# Nanobody replacements against a TldD/E domain protein

The target is Metalloprotease TldD/E N-terminal domain-containing protein.

Target sequence: MRESPVSAARTAIGDHLRSLVYFTANGHDQIYLRSDLERGADVDRSAENERLGFPSMAAYGDSELGDYRFTVRAFSRGYVVRVIAGDRGAFATTDEMPISEFEEVATAIEKVLEEAR

Starting nanobody, numbered sequentially rather than by an antibody scheme: EVQLVESGGGVVQPGGSLRLSCAASGFTVSDHEMSWVRQAPGKGPEWVSSILSVDGITLYADSVKGRFTISRDNSKNTLYLQMNSLRPEDTALYYCARDFAPGNSGYFDYSSQGTLVTVSS

Modelled complex:
């Protein structure tokens, strides 16, 4: 049994998942959008901003904190959870959800990156 | 005017192969997320596979992973679905679509009419 990458993320995050976006330095594609949201929700400026993570990740090579894992951005009505792996990245946008769940969310996003190739 | 015209459907035995084509006009295929979707008799639409505009990254439903391959030929502005190891449960009307959010409810702005694939002994 192997779910699609989107189905795995939906299972891990539940109804809190709003959107899932795959990106590289060259652009982005939305690969999931919750049915109650309008086309393009959460994507425009977030995707441009999250692509800036590629150069900043290069700057933190050999950190004493160890390897990069994920980034969380908190907003008044939700979150962005982003993972960057090499030259590829993905982020999820979510409704409000417990902060304790973010490692599980990041793991689901990592699986999206692994299966999107 | 945007048009998507598919071809390649037919009747095939289990274990067989087919290749579907979807010729696009009115837009450049590589600038968009493109998807194959299928609808079995009496069932709702099921997303099958997508190819993203970003670097041609491909995504597959678990039910077809390892058996189907999506691709595109930018010189012909055409999307393809190579279907191998076909099973009776793959029987469906297959169509291609320009997609905004592959892998969920099907946010398509344009789709083809569909080509029937029948897998039977």
């Amino acid at each position: 049994m192997r779910e699609s990458p989107v189905s795995a993320a939906r299972t891990a995050i539940g109804d809190h998942l709003r959107s899932l976006v795959y990106f590289t330095a060259n652009g982005h594609d939305q690969i999931y959008l919750r049915s109650d949201l309008e086309r393009g929700a959460d994507v425009d400026r977030s995707a441009e901003n999250e692509r800036l993570g590629f150069p900043s990740m290069a700057a933190y090579g050999d950190s004493e904190l160890g390897d990069y894992r994920f980034t969380v951005r908190a907003f008044s009505r939700g979150y962005v959870v982003r993972v960057i792996a090499g030259d590829r990245g993905a982020f999820a946008t979510t409704d409000e959800m417990p902060i304790s769940e973010f490692e599980e969310v990041a793991t689901a996003i990592e699986k999206v990156l692994e299966e999107a190739r | 005017e945007v048009q998507l015209v598919e071809s390649g459907g037919g009747v095939v035995q289990p274990g067989g192969s087919l290749r579907l084509s979807c010729a696009a006009s009115g837009f450049t295929v590589s600038d968009h997320e493109m998807s194959w979707v299928r609808q079995a008799p009496g069932k709702g639409p099921e997303w099958v596979s997508s190819i993203l505009s970003v670097d041609g990254i491909t995504l597959y439903a678990d039910s077809v992973k390892g058996r189907f391959t999506i691709s595109r030929d930018n010189s012909k502005n055409t999307l393809y679905l190579q279907m191998n190891s076909l099973r009776p449960e793959d029987t469906a009307l297959y169509y291609c679509a320009r997609d905004f959010a592959p892998g969920n409810s099907g946010y398509f702005d344009y789709s083809s009419q569909g080509t029937l694939v029948t897998v039977s002994s």

All structures and binding effects here come from computation, not experiment.

## F100Y

Q: Binder F100 rests against target R39. On a budget reserved for improvements, does F100Y qualify?

A: It doesn't; predicted binding is flat. Tyrosine keeps the R39 contact, and its hydroxyl appears to add nothing. The starting nanobody remains the working design.

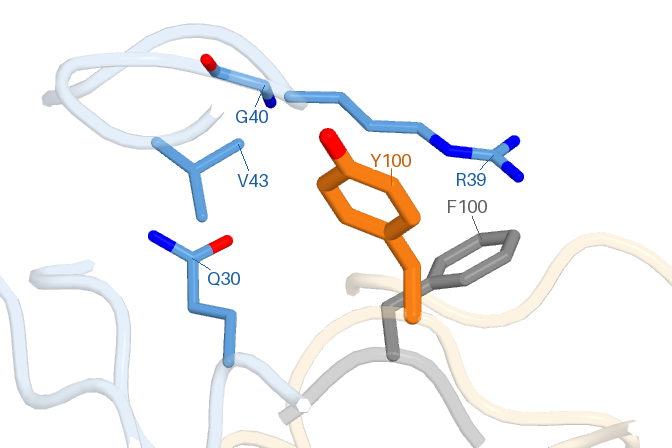
F100Y near target Q30, R39 and V43, with the old side chain gray, the new one orange and target residues blue. Each close-up shows one of several predicted models, with close polar atoms joined by dashes; a bond that most other predictions lack is treated as absent in the text.

## D55W

Q: Binder D55 only grazes target T24 and N26. How does D55W affect complex formation?

A: Complex formation is predicted to be strongly disfavored. The candidate has no reliable modelled placement, so its contacts are unknown. The site may need a small or polar residue, and D55 stays.

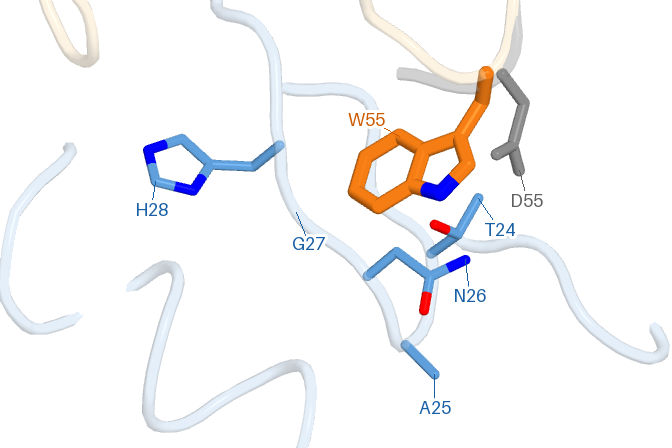
D55W laid onto the earlier design's pose, beside target T24 through H28.

## E33I

Q: Binder E33 lies against target D29, which is also negatively charged. What's the verdict on E33I?

A: Favorable: stronger predicted binding. Isoleucine still touches D29, so the gain probably comes from removing repulsion while preserving contact. E33I enters the working design.

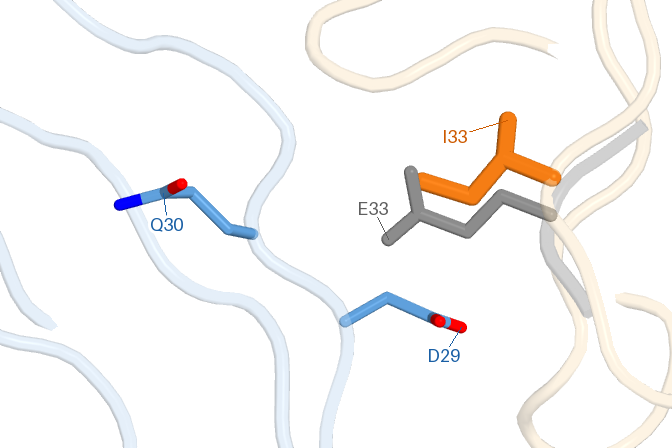
E33I beside target D29 and Q30.

## N104S

Q: Binder N104 makes only glancing contact with target R10 and Y32. Does N104S qualify as an improvement?

A: It qualifies; predicted binding goes up. Serine hydrogen-bonds to the backbone of target L33, and binder L59 and P102 now reach target P5. The shorter side chain may let the loop settle closer, outweighing a new like-charge approach between binder E46 and target E3. N104S is kept.

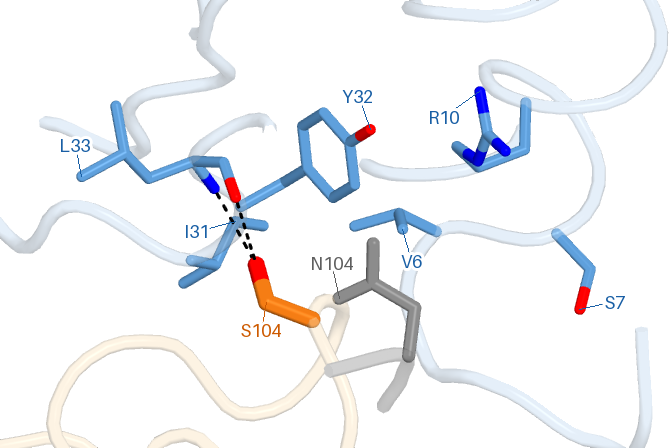
N104S near target R10, Y32 and L33.

## D55V

Q: In the working design, binder D55 now hydrogen-bonds to target T24 and N26. What does D55V do to complex formation?

A: The complex is predicted to be much less favored, and no dependable pose emerges. Valine's side chain cannot hydrogen-bond, which may explain why even a compact replacement fares poorly. D55 stays.

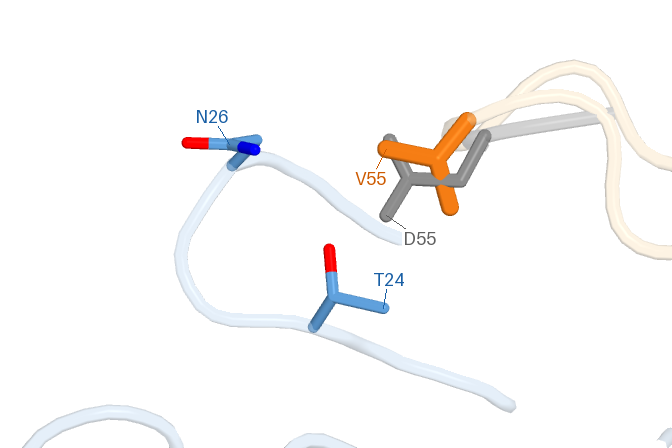
D55V beside target T24 and N26.

## D55F

Q: D55F puts an aromatic ring where the binder's aspartate bonds to target T24 and N26. What's the binding verdict?

A: Unfavorable: far weaker predicted binding, with the arrangement of the complex uncertain. The ring presumably offers these polar target side chains no substitute for the carboxylate. The candidate is dropped.

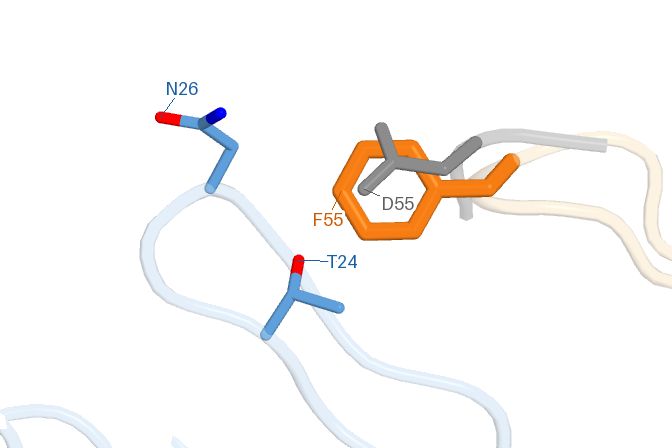
D55F with target T24 and N26.

## D55L

Q: Leucine branches like binder D55, the hydrogen-bond partner of target T24 and N26. Does D55L earn a place in the budget?

A: It doesn't; predicted binding falls sharply, again without a trustworthy pose. Since hydrophobic residues of several sizes all lose, polarity probably matters more here than shape. D55 is retained.

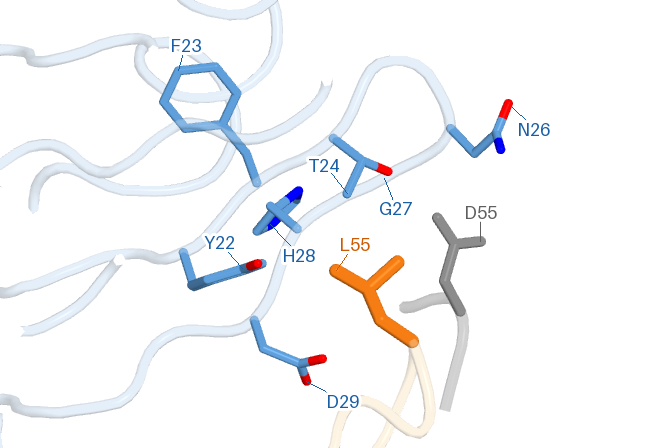
D55L among target Y22, T24, N26 and D29.

## G103N

Q: Binder G103 shares a backbone hydrogen bond with target I31. How does complex formation respond to G103N?

A: It is predicted to be disfavored. Asparagine hydrogen-bonds to target S4, touches V6 and bonds through its backbone to R10, while binder Y107 bonds to the target backbone at R34 and L37. However, the I31 bond disappears, as do those from binder D55 to target T24 and N26. A side chain here may disturb the loop's fit, so G103 stays.

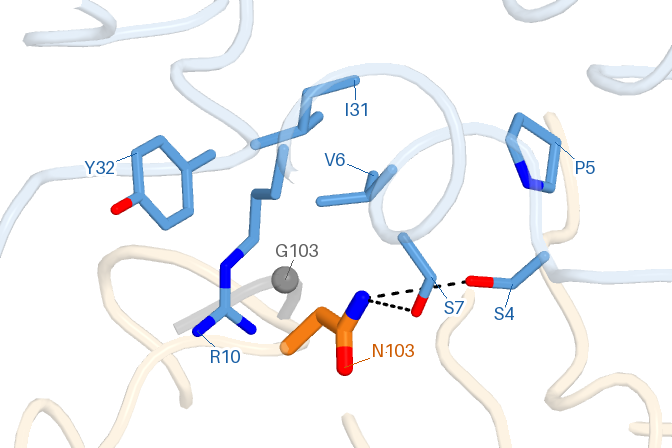
G103N near target S4, V6, R10 and I31.

## P102Y

Q: Binder P102 nestles against target P5 and I31. What's the verdict on P102Y?

A: Unfavorable: weaker modelled binding. Tyrosine lies against target R39 instead, and binder G103 and S104 lose their bonds to the target backbone at I31 and L33. Proline's rigidity may help position this loop, and P102 remains.

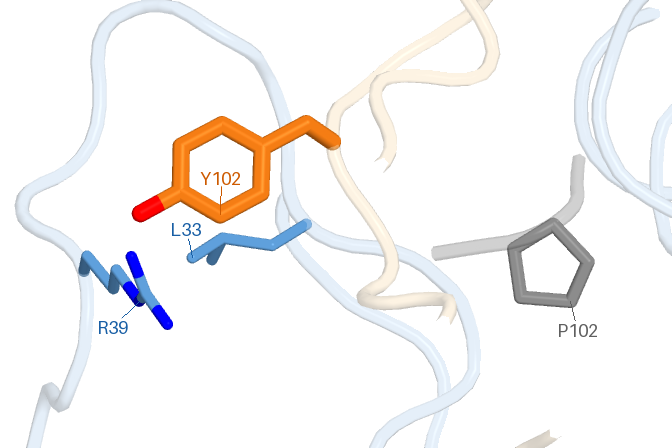
P102Y near target L33 and R39, with the old binder laid onto the new pose.

## P102R

Q: P102R swaps the binder proline touching target P5 and I31 for a long, charged side chain. Does it qualify as a gain?

A: It doesn't; computed binding goes down. Arginine touches target S35 and bonds to the backbone of S35 and L37. Binder A101 and G103 gain backbone bonds with target L33 but lose, respectively, the contact with target Y32 and the bond with I31. The loop seems to shift into a poorer alignment, so P102 stays.

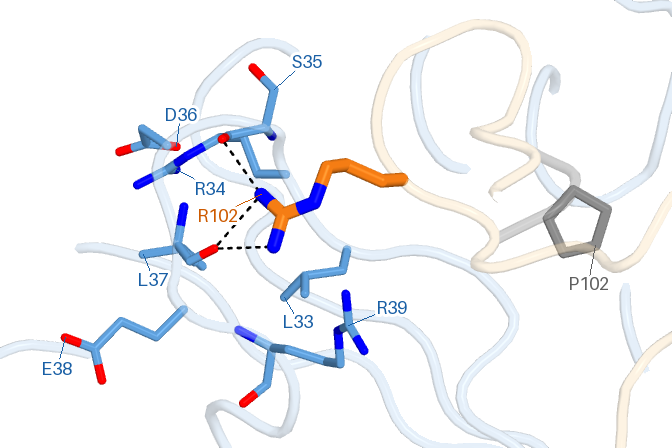
P102R along target L33 through R39, with the old binder laid onto the new pose.

## L59F

Q: Binder L59 touches target P5 and A116. What effect does L59F have on complex formation?

A: Complex formation is predicted to be favored. Phenylalanine keeps those contacts and adds target E115, probably because its broad ring covers more of the surface at the helix's end. Elsewhere, binder D62 settles against target E3, while binder S53 loses a side-chain bond to target D29. L59F joins the working design.

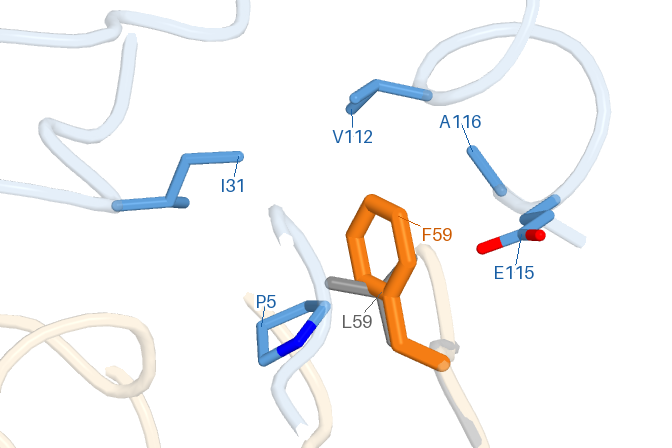
L59F among target P5, E115 and A116.

## F59M

Q: Binder F59 now spans target P5, E115 and A116. What's the binding verdict on F59M?

A: Unfavorable: binding is expected to weaken. Like leucine, methionine reaches P5 and A116 but misses E115, suggesting that a flexible chain covers this patch less well than a ring. F59 stays.

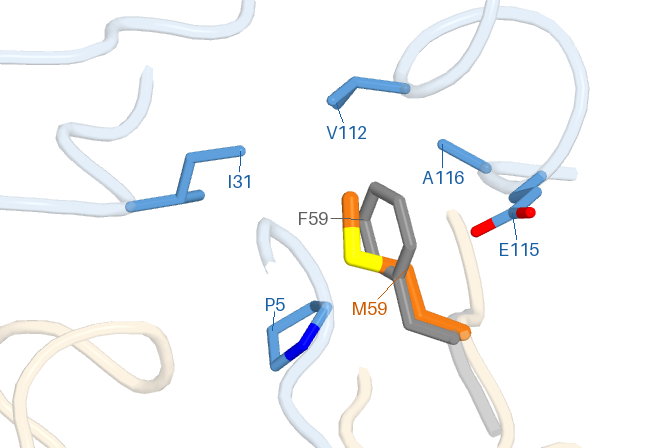
F59M beside target P5, E115 and A116.

## F59Y

Q: F59Y adds a hydroxyl to the binder ring lying on target P5, E115 and A116. Does it merit a share of the budget?

A: It doesn't; predicted binding is about level. Tyrosine preserves those contacts, touches target V112 and hydrogen-bonds to its backbone. That bond may only repay the cost of taking the hydroxyl out of water. The working design keeps F59.

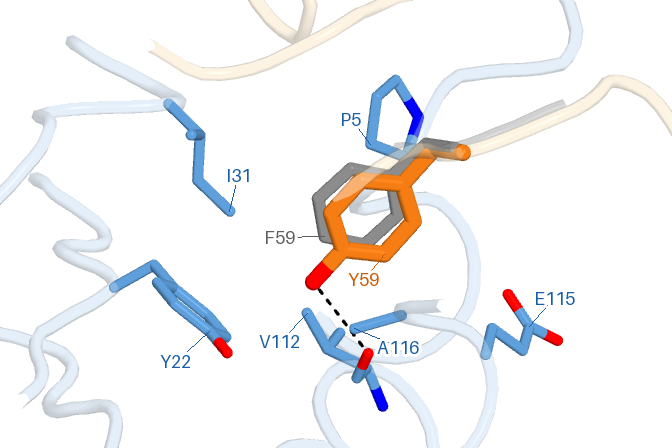
F59Y near target P5, V112, E115 and A116.

## G103N alongside F59

Q: Binder G103 still pairs with the backbone of target I31. With F59 present, how does G103N affect complex formation?

A: It is again predicted to be disfavored. This time asparagine merely brushes target S4, R10, Y32 and L33. Both G103N candidates lose the I31 bond, making that a plausible shared cause. Glycine stays.

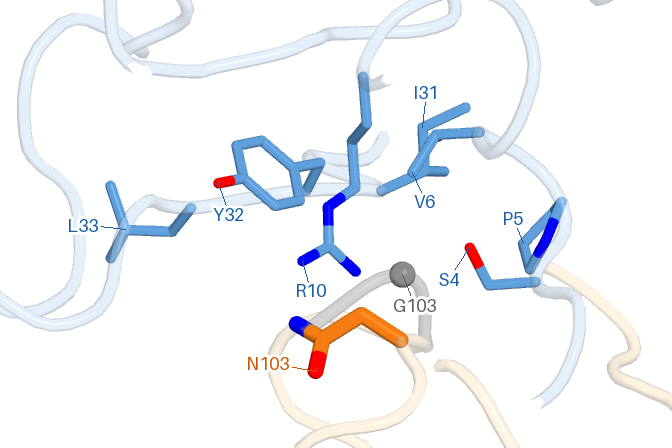
G103N among target S4, R10, I31, Y32 and L33.

## P102Y alongside F59

Q: Binder P102 still sits against target P5 and I31. What's the verdict on P102Y in this background?

A: Unfavorable: weaker predicted binding. Yet tyrosine keeps those contacts, adds target S4 and forms backbone bonds with I31 and L33. Binder D62 loses its bond and packing with target E3, and binder F100 leaves target L33. These mixed changes do not clearly explain the result. P102 is retained.

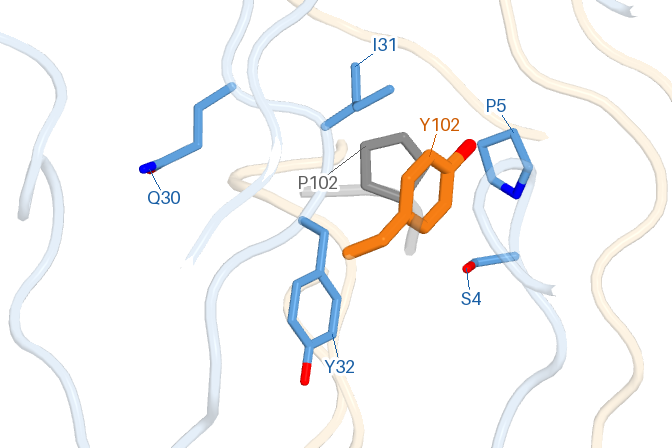
P102Y beside target S4, P5 and I31.

## Y107F

Q: Binder Y107 has no consistent contact with the target. Does Y107F qualify as an improvement?

A: It doesn't; computed binding is essentially unchanged. Phenylalanine meets target L33, but that contact apparently contributes little. Y107 stays.

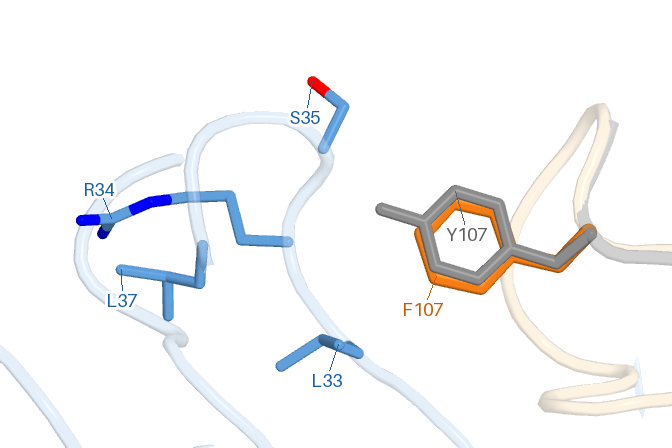
Y107F near target L33, R34, S35 and L37.

## E33I/L59F/N104S

The best design overall carries E33I/L59F/N104S. It has a confidently modelled interface and is predicted to bind far better than the start.

Final sequence: EVQLVESGGGVVQPGGSLRLSCAASGFTVSDHIMSWVRQAPGKGPEWVSSILSVDGITFYADSVKGRFTISRDNSKNTLYLQMNSLRPEDTALYYCARDFAPGSSGYFDYSSQGTLVTVSS

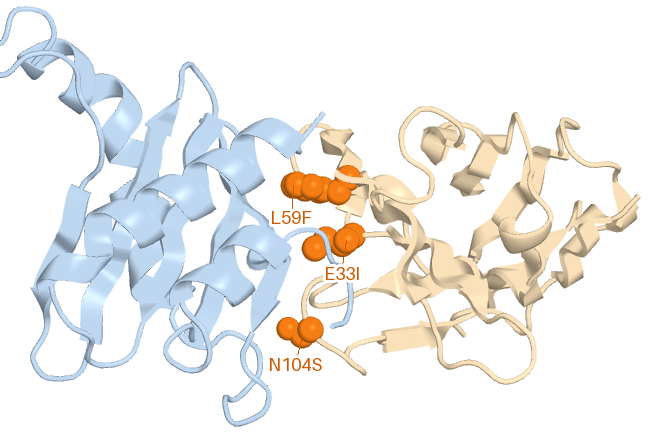
The final complex, with the target pale blue, the binder pale orange and the E33I/L59F/N104S side chains as orange spheres.

## What this target wants from a binder

The predictions favor uncharged isoleucine at binder position 33 beside target D29, an aromatic ring at 59 over target P5, E115 and A116, and a small serine at 104 bonding to the backbone of target L33. They also favor keeping binder D55 for its bonds to target T24 and N26, and binder P102 and G103 for their fit along the target strand at I31.

Other modelled contacts go untested: binder W47 covers target E3 through P5, binder L52, V54 and I57 gather around target Y22, and binder D109 forms a salt bridge with target R39.

On the binder, the predictions argue against a negative charge at 33, hydrophobic residues at 55, leucine or methionine at 59, tyrosine or arginine at 102, and asparagine at 103. They show little preference between phenylalanine and tyrosine at 59, 100 or 107.